# Reshaping a nanobody against a DUF1819 family protein

The target was a protein from Liquorilactobacillus belonging to DUF1819, a family defined by a domain of unknown function. The sequence used may be just one domain of it.

Target sequence: MAKYSASIVSHALWFSEFKEYLNLYLAEKTIDEINELSDDENFLQLKTKKRARQVSRILGNRIQKIDKSILKLFPQLDVSNQKIVDLLGIMLNSQLFSEFLYETYRQEMILGDMKLENFEIQSFFNQKQMENKQVEAWTDQTIKRLKGSFKTFLREASLTKPAKDYDIVTPVLLDHRLHNLMLQHNLEYYLAALEGH

The binder was a nanobody, a single antibody domain of 118 residues with three binding loops, CDR1 to CDR3.

Starting design: QVQLVESGGGLVQAGGSLRLSCAASGSIFSSYPIGWYRQAPGKQRDFLAVIKPDGATKYADSVKGRFTISRDNAKNTAYLQMNSLKVEDTAVYYCAAADYKYTGQAYWGQGTQVTVSS

Predicted structure:
Amino acid sequence: MAKYSASIVSHALWFSEFKEYLNLYLAEKTIDEINELSDDENFLQLKTKKRARQVSRILGNRIQKIDKSILKLFPQLDVSNQKIVDLLGIMLNSQLFSEFLYETYRQEMILGDMKLENFEIQSFFNQKQMENKQVEAWTDQTIKRLKGSFKTFLREASLTKPAKDYDIVTPVLLDHRLHNLMLQHNLEYYLAALEGH
Amino acid sequence: QVQLVESGGGLVQAGGSLRLSCAASGSIFSSYPIGWYRQAPGKQRDFLAVIKPDGATKYADSVKGRFTISRDNAKNTAYLQMNSLKVEDTAVYYCAAADYKYTGQAYWGQGTQVTVSS
Repeated sequence: MAKYSASIVSHALWFSEFKEYLNLYLAEKTIDEINELSDDENFLQLKTKKRARQVSRILGNRIQKIDKSILKLFPQLDVSNQKIVDLLGIMLNSQLFSEFLYETYRQEMILGDMKLENFEIQSFFNQKQMENKQVEAWTDQTIKRLKGSFKTFLREASLTKPAKDYDIVTPVLLDHRLHNLMLQHNLEYYLAALEGH
Repeated sequence: QVQLVESGGGLVQAGGSLRLSCAASGSIFSSYPIGWYRQAPGKQRDFLAVIKPDGATKYADSVKGRFTISRDNAKNTAYLQMNSLKVEDTAVYYCAAADYKYTGQAYWGQGTQVTVSS
């Protein structure tokens, strides 16, 4: 049985912060050193000391899951592809969000009309609740917040564009070097989710 | 492997009704979203409707209110009930299924002709 977490309801792409964090990591600072720098200096310029600690650790977790060859490519990528590397970090730390992209977002590209509607997002959670006792126990409020978070991640990564009654699916054009590195590192599941294969 | 066969096409007068069937072979029909599409000569294939494994449905604006998609998992069959047919609905109609959880493989039927006469 998959074990899911609802903790990402308070998360964001944090693209600007991710770039700053990654710059230090690529300059050979360790995750521990960067987190300590965040604690001491709030270099991410977040509103509270508590928030600075929280966001710094989340960003560190994303970077730890991404192969260094992909991270080294990051500065050479356009903004679209850079956002996808950040999003990949979220996917690698959240099985639920990865499955949402693979099963629901991708379906719009395979069989759908490139329109991601609220009922389709609800259908994803309905299915997970039928399959998983942990998800079955989540409150309607938790599900509502997760739906909002998933829509926001997609919009911030430019994988959707909001419209009146739905989000328009706008698939990324992956840089061929990023695509090839993802294949080399056995990330076919994530490529399929992003490209609609 | 999933194989899909459409049936129920034919000639019908404008304003009439027709029910298309999509019979599937394979043990995992109930796990797949099933969609209906159509293609008129010289045009691109159009999305019409999809029914998800949980029963949720979506329709193209051009057919909303006139067409109804349904499924009978015990019979491994999906249906498209088409009412208030127009000459513009003349096309070859296709059903499709996708293995959305694992391979992403889409399976297409051979199509059934629907001709709407004035």

The site comprised two helical stretches of the target, roughly Tyr102 to Ile110 and Phe119 to Glu131, and the loop between them. Residues are numbered sequentially along each chain, not by an antibody scheme.

All structures and binding effects here were computed, not measured in a laboratory. Each variant carried two substitutions in the binder and was compared with the baseline, the best design up to that point.

## CDR2 and CDR3 along the helices

The first variant changed Pro53 to Ile and Tyr102 to Phe. Pro53 had only grazed the target's Gln127, while the binder's Tyr102 made a backbone hydrogen bond to the target's own Tyr102. Carrying both, the binder was predicted to bind about as well as the baseline, which stayed in place. Ile53 still grazed Gln127 and Phe102 kept the bond, which needs no side-chain hydroxyl. The binder's Pro33 lost its packing at no evident cost.

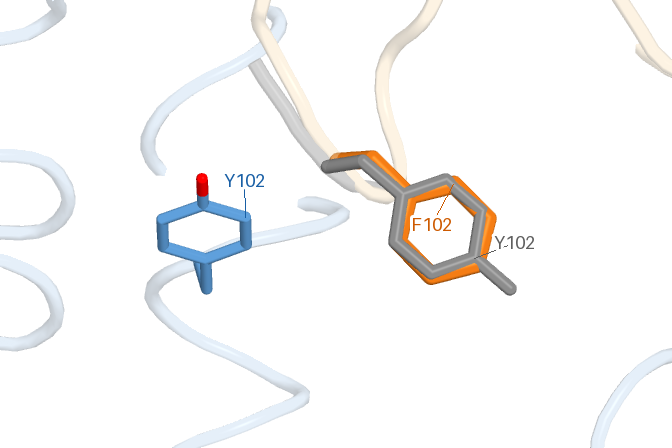
Binder Tyr102 to Phe beside the target's Tyr102, with the old side chain in gray, the new one in orange and the target in blue. Throughout, dashed lines are the polar contacts of just the one model drawn; the discussion ignores those that don't recur across predictions.

Next came Lys52 to Phe and Asp54 to Ser. Lys52 had formed a salt bridge with the target's Glu120, and Asp54 a hydrogen bond with its Ser123. With these substitutions, the binder appeared in the model to bind far less tightly. Phe52 lay against Gln107 and Phe119, and Ser54 hardly reached Ser123. Giving up both polar links without replacement probably cost more than the ring's packing returned.

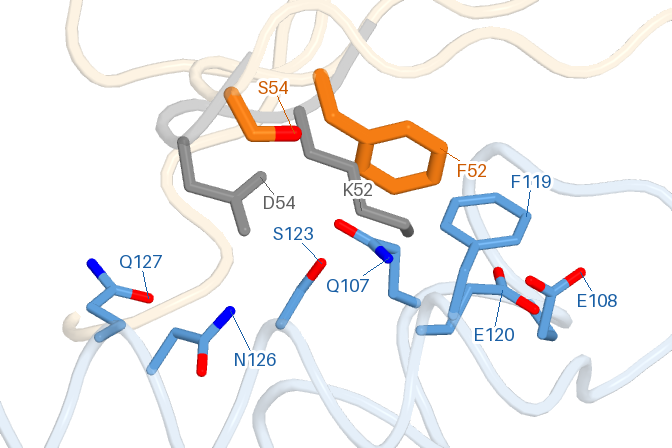
Lys52 to Phe and Asp54 to Ser, with target residues including Gln107, Phe119, Glu120 and Ser123.

Another variant combined Ala96 to Ser with Lys101 to Arg. Ala96 had brushed the target's Leu111. Lys101 had rested on Glu103 and paired with Glu131, close to the like-charged Lys128. Predicted binding was far weaker than the baseline's. The model could not place the binder with confidence, so there were no new contacts to explain why. Preserving the positive charge was evidently no guarantee.

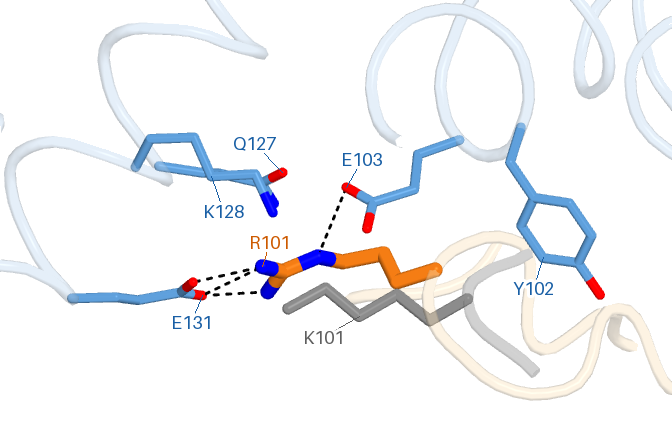
Lys101 to Arg near the target's Glu103, Lys128 and Glu131.

## Around the target's Leu111

Ala96 to Leu was then paired with Ala98 to Ser. Both alanines faced the target's Leu111, Ala98 making the fuller contact. Judged against the baseline, this variant's predicted hold was looser. Leu96 now packed against Leu111, but Ser98 scarcely met it, and the binder's Pro33 lost Gln107 and Leu111. A polar hydroxyl may suit this greasy spot poorly, or the larger leucine may have displaced its neighbours.

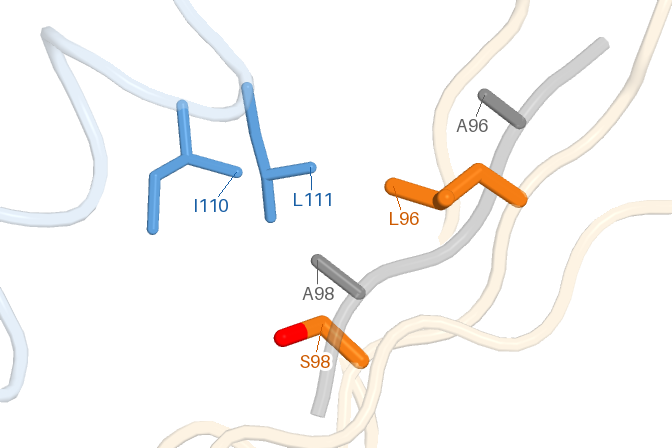
Ala96 to Leu and Ala98 to Ser beside the target's Ile110 and Leu111.

The following variant made Pro33 to Thr and Ala106 to Arg. Pro33 had sat against the target's Gln107 and Leu111, and Ala106 had just skimmed Ile110. On the prediction, I'd call this pair a loser for binding. Yet Thr33 kept the packing and added a hydrogen bond to Gln107, while Arg106 bonded to the backbone of Ile110 and leaned on Leu111. These added contacts did not explain the decline.

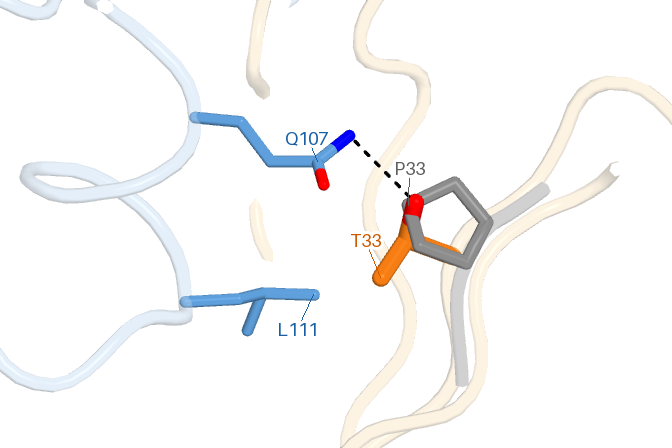
Pro33 to Thr facing the target's Gln107 and Leu111.

## The acidic patch and Phe119

Lys58 to Arg came with Thr103 to Ile. Lys58 had formed salt bridges with the target's Glu108, Asp113 and Glu120, and a hydrogen bond to the backbone of Lys115. Thr103 had a backbone hydrogen bond to the target's Arg106. Carrying these changes, the binder was expected to bind far worse than the baseline. No reliable binding arrangement emerged. Arginine's broad, flat tip may not fit where lysine's compact one did, though Ile103 could also have been responsible.

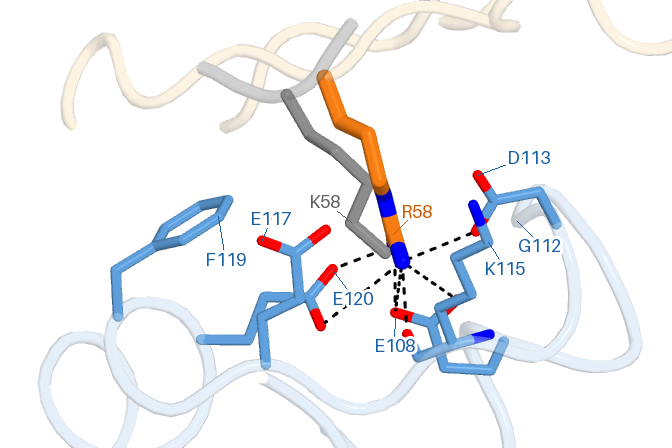
Lys58 to Arg among target residues including Glu108, Asp113, Lys115 and Glu120.

The next substitutions were Pro53 to Asn and Ala56 to Tyr. Pro53 had lightly touched the target's Gln127, and Ala56 had rested on Phe119. With both, the binder appeared to bind about as tightly in the model, so the starting design remained the baseline. Asn53 made no lasting contact. Tyr56 covered Phe119 and Glu120, but the binder's Lys52 lost its salt bridge to Glu120, so gains and losses may have cancelled.

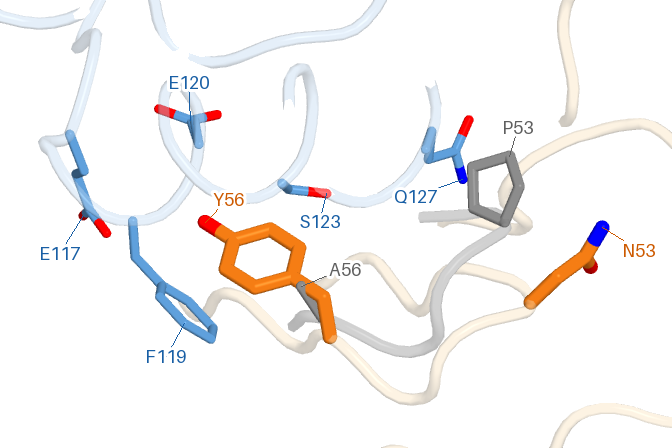
Pro53 to Asn and Ala56 to Tyr, with target residues including Phe119, Glu120 and Gln127.

Pro33 to Arg was then combined with Lys52 to Leu. The proline had packed against the target's Gln107 and Leu111, and the lysine had paired with Glu120. This variant's computed binding was far stronger, and it became the new baseline. Arg33 kept the packing, hydrogen bonded to the backbones of Gln107 and Leu111, and formed salt bridges with Glu108 and Glu120. Leu52 settled against Phe119 and Glu120.

The pair seemed to divide the work, with arginine taking over the charge pairing and leucine offering a nonpolar surface to Phe119. The earlier Phe52 had no such arginine to cover for the missing lysine. Neither substitution was tried alone, so the credit belongs to both.

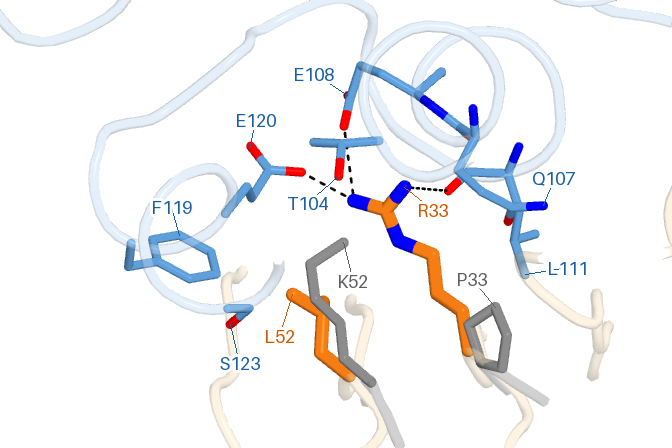
Pro33 to Arg and Lys52 to Leu, with target residues including Gln107, Glu108, Leu111, Phe119 and Glu120.

From that baseline came Arg33 to Gln and Ala98 to Thr. Arg33 had linked the target's Glu108 and Glu120 to the backbone around Leu111, the residue on which Ala98 rested. Judged against the baseline, the modelled hold was far looser. Gln33 and Thr98 each packed only against Gln107. Neutral glutamine cannot form salt bridges, a likely part of the loss, and position 98 again lost its packing against Leu111 on gaining a hydroxyl.

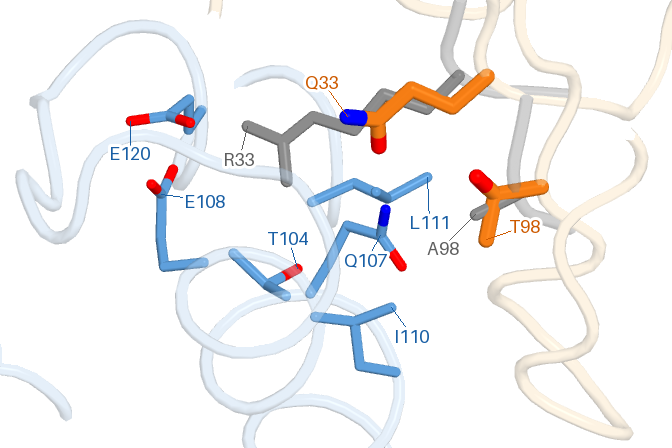
Arg33 to Gln and Ala98 to Thr, with target residues including Gln107, Glu108, Leu111 and Glu120.

Leu52 to Val was tried alongside Lys58 to Arg. Leu52 had lain against the target's Phe119 and Glu120, and Lys58 still sat among Glu108, Asp113 and Glu120. I'd call this pair a heavy loser for predicted binding. The model again found no trustworthy placement. Both Arg58 variants had now ended this way, which pointed toward the arginine, although the shorter valine may have contributed.

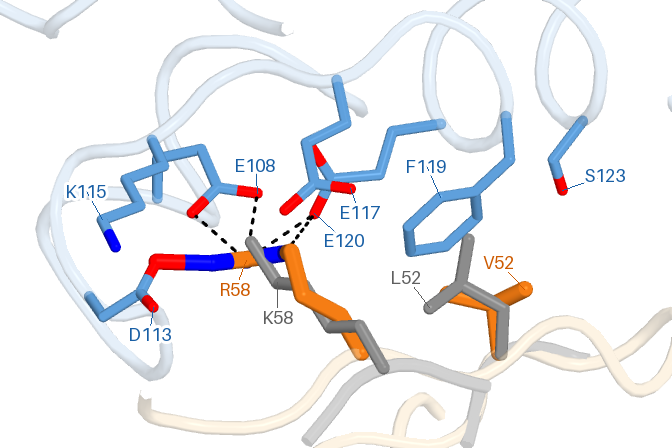
Leu52 to Val and Lys58 to Arg, with target residues including Glu108, Asp113, Phe119 and Glu120.

## CDR3 and the edge of CDR1

Ala97 to Pro came with Tyr100 to Trp. Ala97 had only skimmed the target's Leu111. Tyr100 had packed against Glu103, Gln107 and Gln127 and hydrogen bonded to Gln127 and Glu131. Carrying the pair, the binder was predicted to bind far worse than the baseline. Trp100 kept the packing but not the hydrogen bonds, Pro97 had no steady partner, and the binder's Arg33 lost its bridge to Glu108. The missing tyrosine hydroxyl plausibly mattered, and proline may also have distorted the base of the loop.

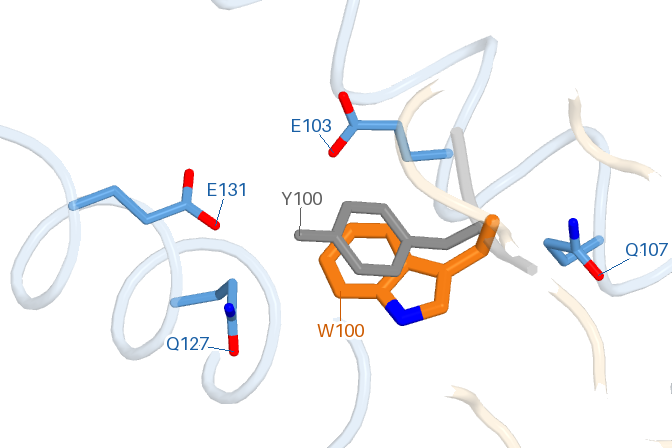
Tyr100 to Trp among the target's Glu103, Gln107, Gln127 and Glu131.

Then came Ser31 to Ile and Asp99 to Glu. Ser31 had no consistent contact, and Asp99 made a backbone hydrogen bond to the target's Gln107. With these, the binder appeared to bind more tightly in the model, and both were carried forward. The contacts at those positions did not change. Elsewhere, the binder's Trp108 gained packing against Leu111, and its Lys101 no longer sat by Glu103 or the like-charged Lys128. The benefit may have come indirectly, through loop shape.

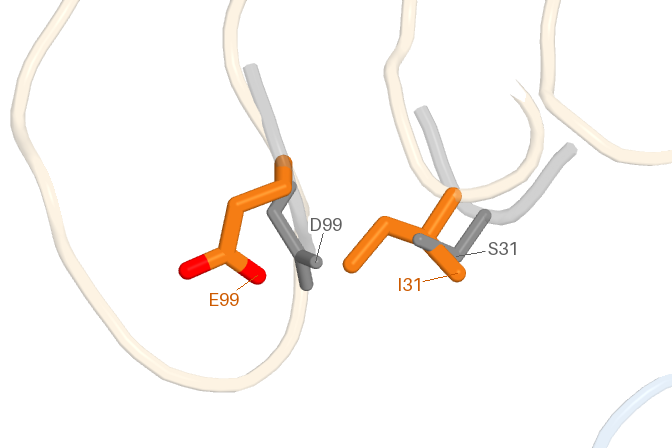
Ser31 to Ile and Asp99 to Glu, with no target residue near enough to be drawn.

## The CDR2 face and its neighbours

Val50 to Ala was paired with Leu52 to Ile. Val50 had brushed the target's Leu111, and Leu52 had rested on Phe119. Computed binding here was weaker than the baseline's. Ile52 still met Phe119, but Ala50 lost touch with the target, and the binder's Arg33 lost its packing and its bond to the backbone of Leu111. Positions 50 and 52 may help hold that arginine in place.

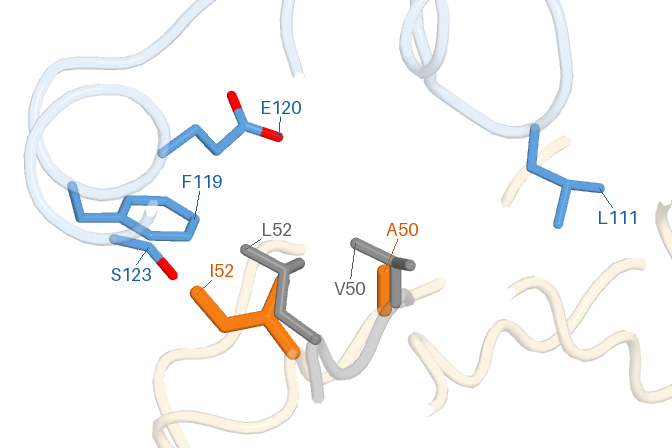
Val50 to Ala and Leu52 to Ile, with the target's Leu111, Phe119, Glu120 and Ser123.

Another variant made Lys58 to Asn and Tyr100 to Ile. Lys58 had engaged the target's acidic patch, while Tyr100 had reached from Glu103 across to Gln127 and Glu131. Judged against the baseline, its expected hold was far looser. Asn58 hydrogen bonded to Glu117 and touched Phe119 but formed no salt bridges, and Ile100 retained only its packing against Gln107. Either loss of polar contacts could have accounted for the drop.

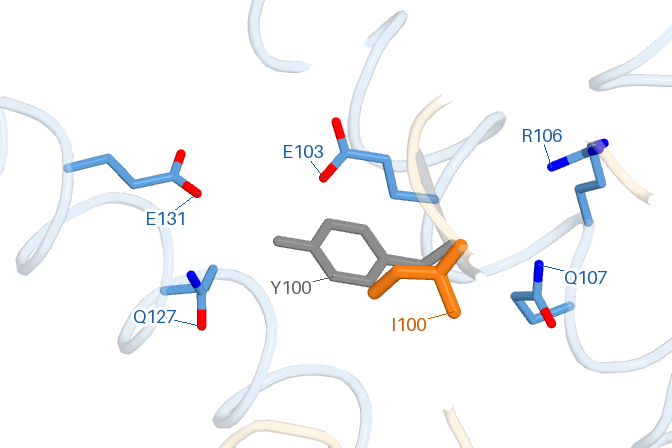
Tyr100 to Ile, with the target's Glu103, Arg106, Gln107, Gln127 and Glu131.

Ile28 to Ser was combined with Ala56 to Gly. Ile28 had no stable contact, and Ala56 had packed against the target's Phe119. I'd call this pair a winner for predicted binding, and it became the baseline. Ser28 also stayed clear of the target, and Gly56 only grazed Phe119, so the contacts did not explain the gain. Glycine may have let the CDR2 turn relax.

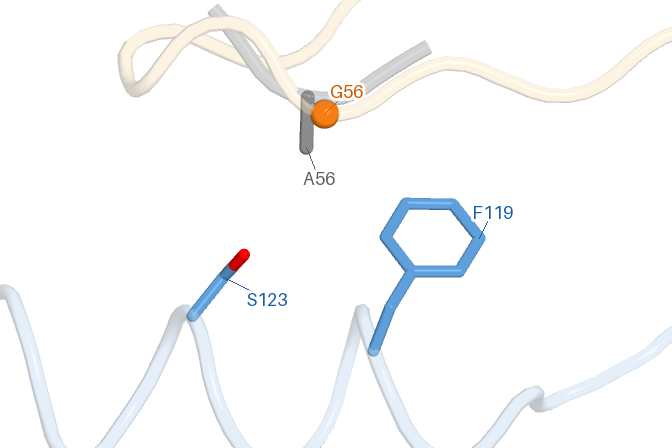
Ala56 to Gly beside the target's Phe119 and Ser123.

## What this target wants from a binder

That variant was the best overall, with a confidently modelled interface and far better predicted binding than the start. It carried Ser28, Ile31, Arg33, Leu52, Gly56 and Glu99.

Final design: QVQLVESGGGLVQAGGSLRLSCAASGSSFSIYRIGWYRQAPGKQRDFLAVILPDGGTKYADSVKGRFTISRDNAKNTAYLQMNSLKVEDTAVYYCAAAEYKYTGQAYWGQGTQVTVSS

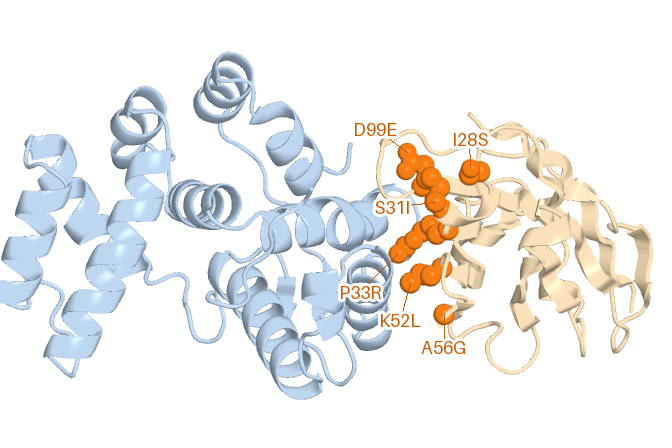
The final complex, with the target in pale blue, the binder in pale orange and side chains that differ from the start as orange spheres.

The predictions favored positive charge at the target's acidic patch, with the binder's Arg33 reaching Glu108 and Glu120, and its Lys58 reaching those and Asp113. Alongside Arg33, they favored leucine at 52 against Phe119. The target's Leu111 was best served by a largely nonpolar cradle of the binder's Tyr37, Ala96, Ala98 and Trp108, with Phe47 covering the adjoining target loop. Along the helices, the favored designs kept Asp54 bonded to the target's Ser123, Tyr100 to Gln127 and Glu131, and Lys101 paired with Glu131.

Since substitutions came in pairs, the warnings are provisional. The predictions disfavored variants that replaced Lys58 or Tyr100, removed the charge of Arg33, put a hydroxyl at 98, or swapped Leu52 for valine or isoleucine. Positions 53, 56 and 102 of the binder looked more forgiving. Above all, they favored matching both shape and charge to the site, since neither extra contacts nor chemically similar replacements ensured better predicted binding.